# Swaps in a nanobody against MoaC

The target was the probable cyclic pyranopterin monophosphate synthase (MoaC) of Pyrobaculum aerophilum.

Target sequence: MIVDISKKPDVFRYARASANADVKKCNTAVAAKAATVASRYLPFLHPLPLSATAWCKDGKFYVEGIAHWQTGVEMDVLFGVLVGLLGSGAVKIENLRVEIKQKQTTPPIIENVNTSEAPITREGDLVASAYGRMKVVNLDIVKNPVEKGHPIYAAQTAAALNAKRLCELLGGPCPSVQHFKIEIITSDSVEVRTFIKARDITPAPEALFSAGVALLTIWDMIKKYEKDENGQYPYTYISELHLD

Starting nanobody, numbered sequentially: EVQLVESGGGLVQPGGSLTLSCAASGFTFSDNALAWYRQAPGKKRELVAGIYSGGSTVYMDSVKGRFTISRDNAKNSVYLQMNSLRAEDTAVYYCATWEGYDDLFDYWGQGTLVTVSS

Predicted starting complex, target first:
């Protein structure tokens, strides 16, 4: 269910997300673009007119976004970081998190950033598996239906649909997916494992993407329970996301 | 102006019961989800129980079967019935609303202290 927001006022919504990854060249253009279309991929996001920028510094990849709108932008910028890193060739992503989320009456200042592009290479095995782990405060909520539906079932569906859609964001040839499998378990965290078999080119980026989408779908569905008293996420983040 | 006012805290013995109340004003109560949080000294604030506008509920595992969240839309109130209280339930309990969709933590009560001690 997409929650009814018809009575909420427009305010300036700002968020900045980041992750650690060891990439040689940062694809900031793909990240910024992905953030602006995140609601097409994360099933419960409201569409909004997002302005986004991305940059790299000191081994971290950043996306920030602003909208004058009824809903926050933190899930959109998290999605931007995920896609930007995959578009930069990352095979291991750590600490994908919201650094800050703000609601303001005046426009925030967005810094200038360097923009770069590099197409990813599609060399590798035709079978790929990925693992992701998300730290959450409220594991019990993940196991039960919430207002938007069941987080785990929604994440499985979102991941399966998205396993075929990363190439829309990155460009280039799409793997012909022959098999997709996902397992989500809750231990002391939310853990996801994806498995993809493709006919023609490596689906390794898609294995990572589908795992990330599963975790971000869960996060979006439970986010009102994950915020602290200042509306921030100090204890909720994707701690690791990598190929097996 | 959105206001949330908690009441019902106090000192109880282990195994005892308390009912917390939260009176809400300044928003359309029936359209909004509400939750109880708690914070023990030196600990992070944690969700205890939540109730959606449609009446569906969620609970943390450690309180399932002992605590019950409920709402009365006619009185603009949310309640937390706490039974079989334990020492580890000692905390300040906060009521919070989700008015404004992603603005949950802009509207908190001031808290009510629950102390469980023999």
């Amino acid at each position: 269910m997409i929650v009814d927001i018809s009575k909420k006022p427009d305010v300036f919504r700002y968020a900045r997300a980041s992750a650690n990854a060891d990439v040689k060249k940062c694809n900031t253009a793909v990240a910024a673009k992905a953030a602006t279309v995140a609601s097409r991929y994360l099933p419960f996001l409201h569409p909004l007119p997002l302005s986004a920028t991305a940059w790299c510094k000191d081994g971290k990849f950043y996306v920030e976004g602003i909208a004058h709108w009824q809903t926050g932008v933190e899930m959109d910028v998290l999605f931007g970081v995920l896609v930007g890193l995959l578009g930069s060739g990352a095979v291991k992503i750590e600490n994908l998190r919201v650094e800050i989320k703000q609601k303001q009456t005046t426009p925030p200042i967005i810094e200038n950033v360097n923009t770069s592009e590099a197409p990813i290479t599609r060399e590798g095995d035709l079978v790929a598996s990925a693992y992701g782990r998300m730290k959450v405060v409220n594991l019990d909520i993940v196991k039960n239906p919430v207002e938007k539906g069941h987080p785990i079932y929604a994440a499985q569906t979102a991941a399966a649909l998205n396993a075929k859609r990363l190439c829309e964001l990155l460009g280039g040839p799409c793997p012909s997916v022959q098999h997709f499998k996902i397992e989500i378990i809750t231990s002391d965290s939310v853990e996801v494992r994806t498995f993809i078999k493709a006919r023609d080119i490596t689906p390794a980026p898609e294995a990572l993407f589908s795992a990330g989408v599963a975790l971000l779908t869960i996060w979006d569905m439970i986010k009102k329970y994950e915020k602290d008293e200042n509306g921030q996420y100090p204890y909720t983040y994707i701690s690791e996301l990598h190929l097996d | 102006e959105v206001q949330l006012v908690e009441s019902g805290g106090g000192l109880v013995q282990p195994g005892g019961s308390l009912t917390l109340s939260c009176a809400a004003s300044g928003f359309t109560f029936s359209d909004n989800a509400l939750a109880w949080y708690r914070q023990a000294p030196g600990k992070k604030r944690e969700l205890v129980a939540g109730i959606y506008s449609g009446g569906s509920t969620v609970y943390m595992d450690s309180v399932k079967g002992r605590f019950t969240i409920s709402r009365d839309n006619a009185k603009n109130s949310v309640y937390l019935q706490m039974n079989s209280l334990r020492a580890e339930d000692t905390a300040v309990y906060y009521c919070a609303t989700w008015e404004g969709y992603d603005d949950l933590f802009d509207y908190w009560g001031q808290g009510t202290l629950v102390t469980v001690s023999s």

The structures and binding effects described here, however plausible, were computed rather than measured.

## W98→G, G100→Y, D103→E and L104→S

The first variant changed four residues in the binder's CDR3 loop, none with reliably known contacts. It was predicted to bind better and became the running best. Neither design could be placed confidently on the target, so the gain had no structural explanation.

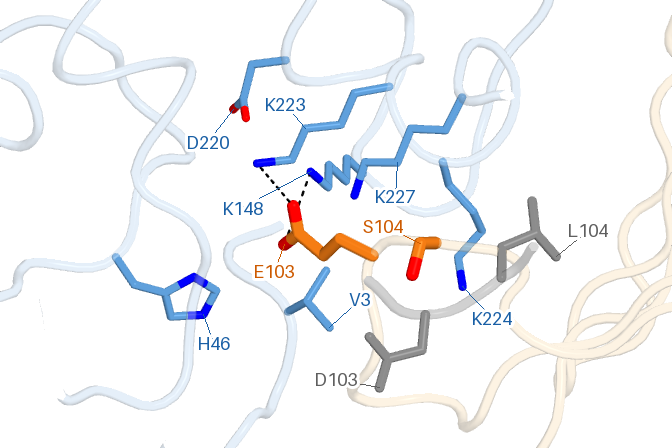
D103→E and L104→S near target K148, K223 and K227, with the old binder overlaid on the new pose (old side chains gray, new orange, target blue). Throughout, dashed lines are the polar contacts of just the one model drawn; the discussion ignores those that don't recur across predictions.

## S104→Y

Binder S104, whose partners were still uncertain, became a bulky tyrosine. Computed binding went down, and serine stayed. No dependable pose emerged to show why.

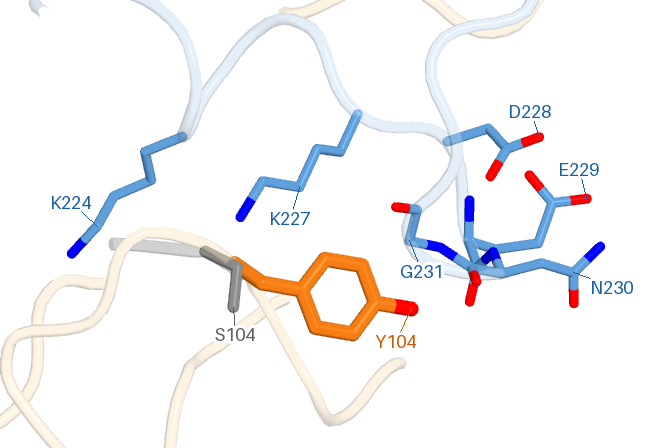
S104→Y beside target K224 and K227 through G231.

## G98→D, Y100→G and S104→Y

The same swap was combined with an acid at binder position 98 and removal of the ring at 100, again without known contacts. The modelled interaction was about as strong as before, and the running best stood. With the placement unresolved, opposing effects could not be told from no effect.

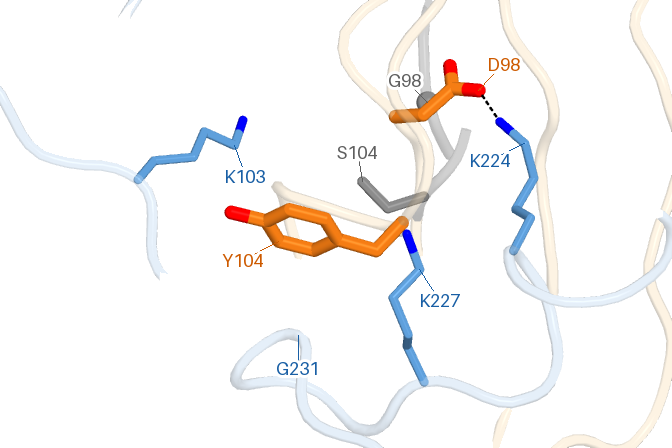
S104→Y and G98→D with target K103, K224, K227 and G231.

## S56→W and G98→D

Binder S56 in CDR2 and G98 in CDR3, neither with established partners, became tryptophan and aspartate. This variant outperformed the running best in silico, and both swaps were carried forward.

A credible pose now appeared: W56 lay against target E147, and D98 formed a salt bridge with target K224. A broad ring and a complementary charge may both have helped anchor the binder, but neither was tested alone.

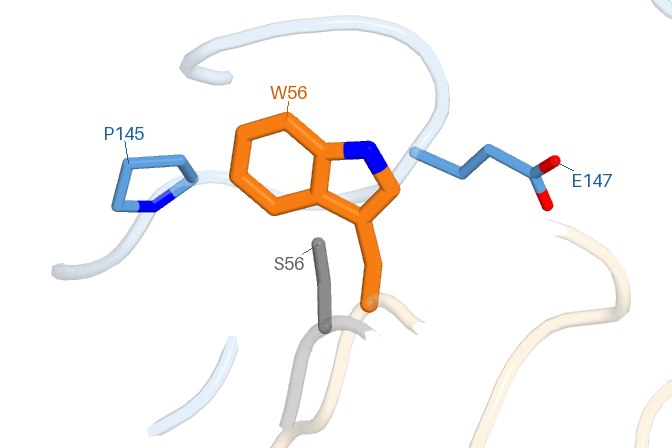
S56→W beside target P145 and E147.

## V58→L, T97→R and Y100→P

Before these swaps, binder V58 rested against target I141 and Y225, T97 had no lasting partner, and Y100 grazed target K8. The combination was predicted to impair binding and was dropped.

The pose became uncertain again. Leucine may have fitted poorly where the shorter valine sat, although this variant could not separate the three effects.

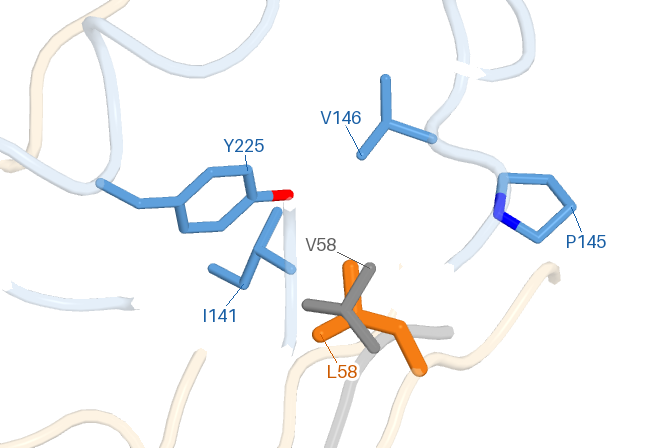
V58→L among target I141, P145, V146 and Y225.

## Y100→P

Proline alone replaced binder Y100, which only brushed target K8. Computed binding hardly moved, and tyrosine was retained.

Proline made the same marginal contact, suggesting that the ring contributed little here. The preceding loss therefore probably involved V58→L, T97→R or the swaps acting together.

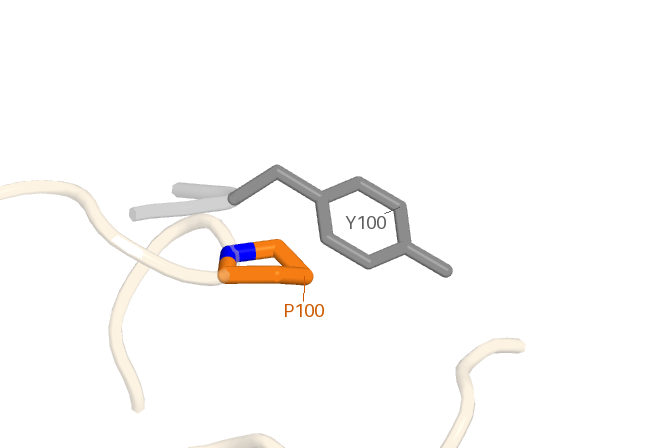
Y100→P, with no target residue near enough to draw.

## Y59→N and D102→S

Binder Y59 lightly touched target D140, whereas D102 formed salt bridges with target K8 and K103 and a backbone hydrogen bond to K224. With both replaced, the modelled interaction got weaker, and neither swap was kept.

N59 had no persistent contact. S102 preserved the hydrogen bond but lost both bridges. Removing an acid from between two lysines was the likelier cause, though it was not isolated.

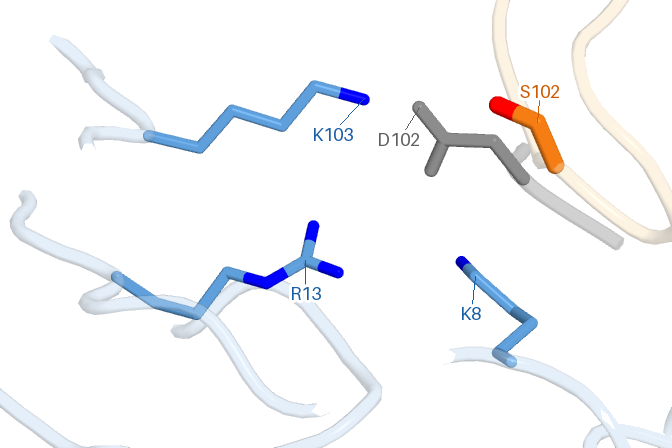
D102→S with target K8, R13 and K103.

## M60→A and S104→Y

In the binder's framework, M60 lay against target N138 and D140, while in CDR3, S104 met target K227. The variant replacing both underperformed in silico and was set aside.

A60 scarcely reached D140, while Y104 touched target K103, K227 and G231. Lost methionine packing may have been costly, but S104→Y had also been unfavorable alone in an earlier background.

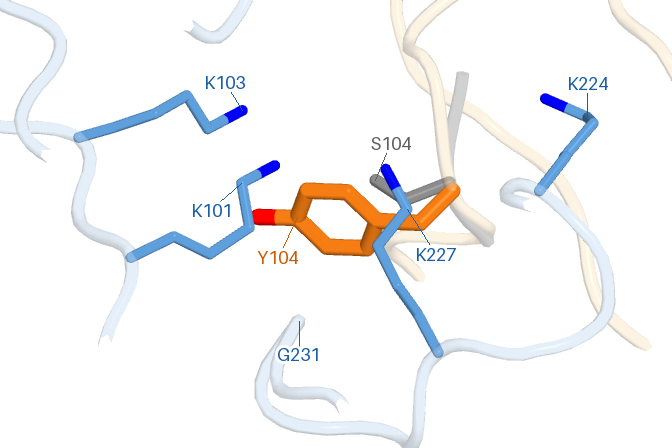
S104→Y near target K103, K224, K227 and G231.

## A33→D, E99→S and S104→Y

Binder A33 in CDR1 sat against target K224, E99 formed a salt bridge with target K103, and S104 touched target K227. When all three were swapped, computed binding went up sharply, giving a new running best.

D33 kept its packing and added a salt bridge to K224, which binder D98 also engaged. S99 had no stable partner, and Y104 spread across target K227, E229, N230 and G231. Elsewhere, binder R45 gained a bridge to target E229, and binder E103 lost its closeness to the like-charged target D220.

A second acid at K224 plausibly helped, but no swap could take sole credit. Given its earlier showings, any benefit from Y104 probably depended on the accompanying changes.

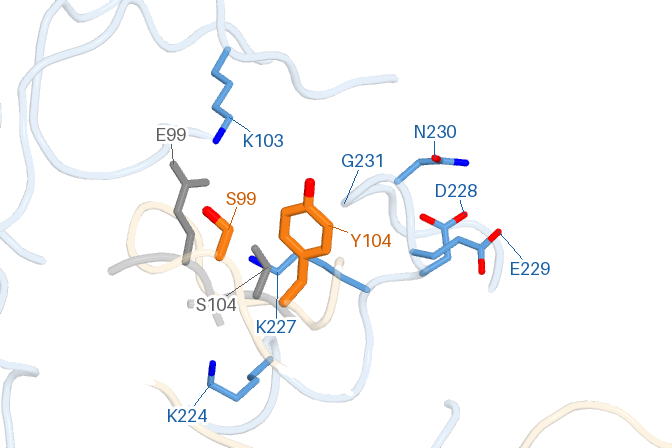
S104→Y and E99→S with target K103, K224 and K227 through G231.

## W56→Y and T97→R

Binder W56 now covered target P145, V146 and E147, while T97 still lacked a steady partner. Swapping both left predicted binding about level, so the running best remained.

Y56 lay against V146 and E147 and hydrogen-bonded to the backbone of P145, while R97 found no lasting contact. Either aromatic side chain seemed to suit this target loop.

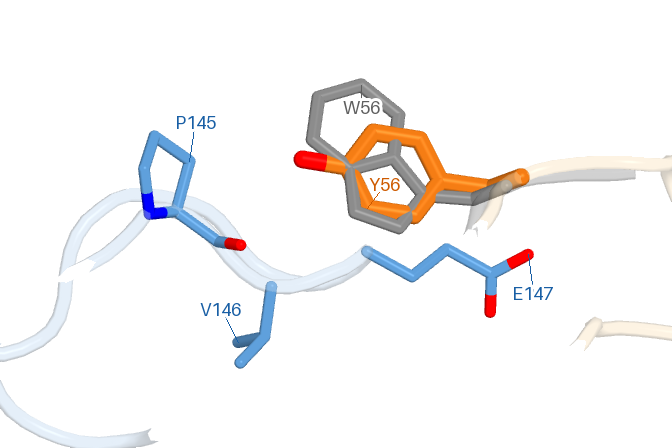
W56→Y beside target P145, V146 and E147.

## T97→R

Arginine alone replaced binder T97, which did not consistently touch the target. The variant performed much like the running best in silico and was not adopted.

R97 likewise engaged nothing steadily, which probably explained the tolerance. This pointed toward V58→L in the earlier triple swap, although the background had since changed.

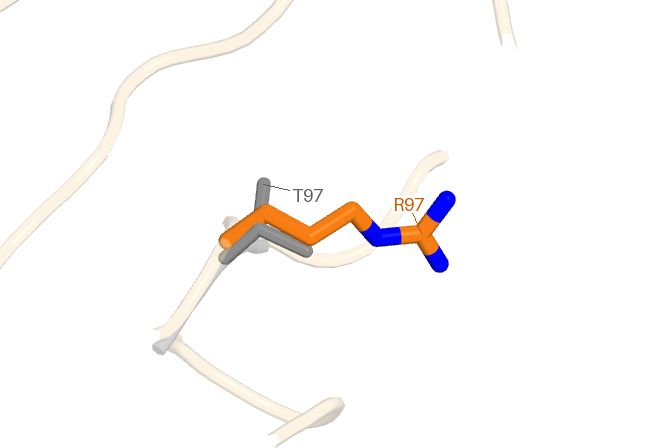
T97→R, with no target residue within drawing distance.

## D31→E, G50→A and T97→R

Binder D31 formed a salt bridge with target K7, while G50 and T97 had no regular partners. Replacing all three made little difference to the modelled interaction, and none of the swaps was kept.

E31 maintained the bridge, A50 touched target Y225, and R97 remained unengaged. Binder V58 lost its own contact with Y225, so packing may simply have been traded.

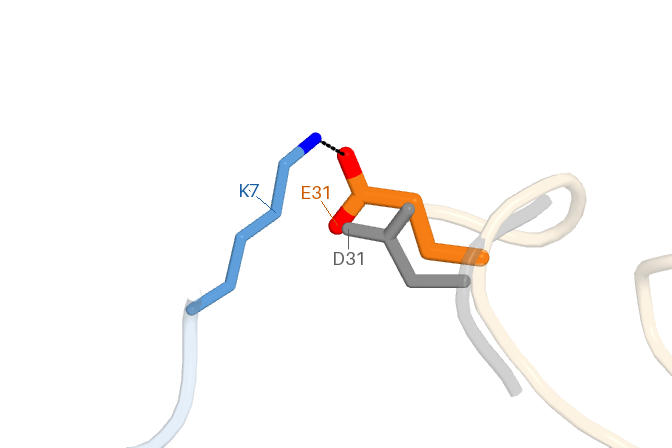
D31→E beside target K7.

## D31→E

Binder D31, paired with target K7, was next lengthened to glutamate on its own. Computed binding held steady, and aspartate stayed. The salt bridge survived, suggesting that charge mattered more here than reach.

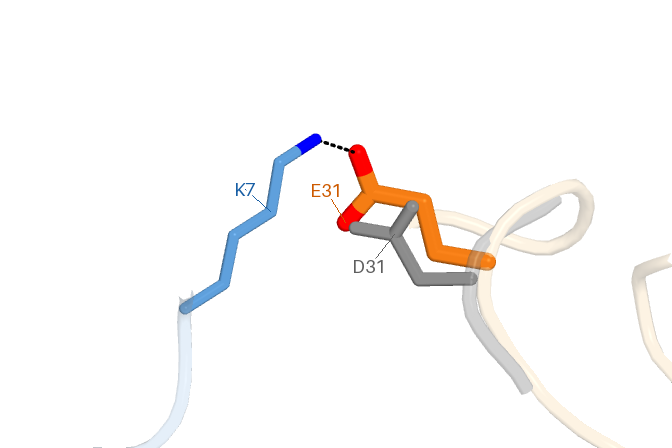
The single swap D31→E with target K7.

## Y104→W

Binder Y104, lying along target K227, E229, N230 and G231, became tryptophan. The variant was predicted to bind about equally well and did not displace the running best.

W104 covered the same residues and added a hydrogen bond to the backbone of E229. Binder W56 meanwhile lost contact with target P145 and V146, possibly offsetting that addition.

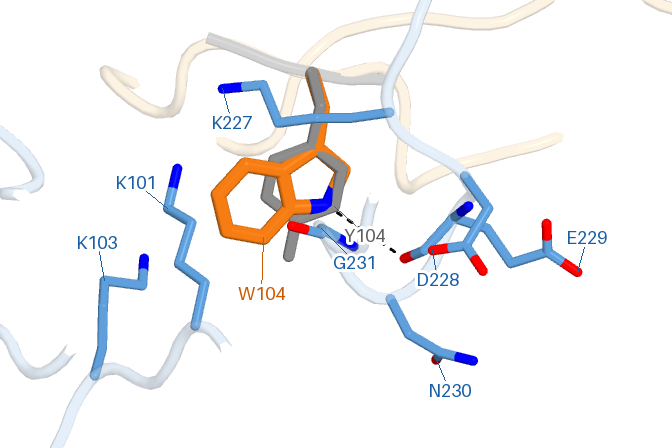
Y104→W near target K103 and K227 through G231.

## The overall best and what the predictions favored

The overall best was the variant that introduced A33→D, E99→S and S104→Y. Relative to the start, it carried A33→D, S56→W, W98→D, E99→S, G100→Y, D103→E and L104→Y. It was predicted to bind far better than the starting nanobody, with moderate confidence in its interface.

Final sequence: EVQLVESGGGLVQPGGSLTLSCAASGFTFSDNDLAWYRQAPGKKRELVAGIYSGGWTVYMDSVKGRFTISRDNAKNSVYLQMNSLRAEDTAVYYCATDSYYDEYFDYWGQGTLVTVSS

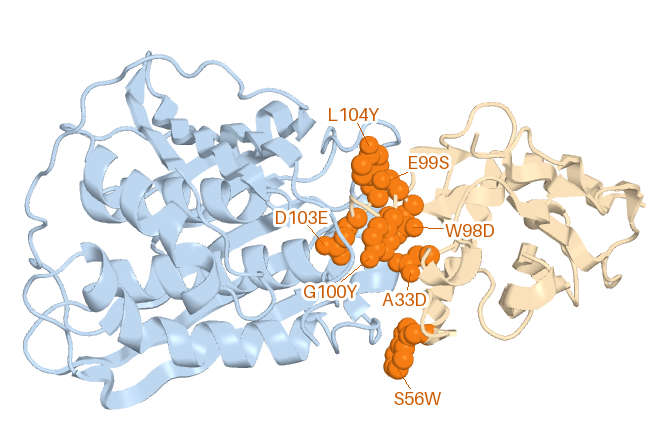
The final complex, with the target pale blue, the binder pale orange and side chains that differ from the start as orange spheres.

The predictions favored acids facing this lysine-rich surface. Binder D33 and D98 shared target K224, D102 paired with target R13 and K103, and E103 with target K148 and K223. Either acid at binder position 31 served target K7.

Around these charges, the models favored an aromatic residue at binder position 56, against target P145 through E147, and accommodated another at 104, along the target loop from K227 to G231. Tyrosine and tryptophan performed similarly at both in the final background. Binder L47, V58 and M60 supplied hydrophobic packing around target I141, while binder Y52 and F105 met target K224 and Y225.

Changes to avoid, with the caution that each came in combination, were neutralizing binder D102, trimming M60 and enlarging V58. Arginine at 97 offered no predicted gain, and tyrosine at 104 featured in a predicted improvement only alongside D33 and S99.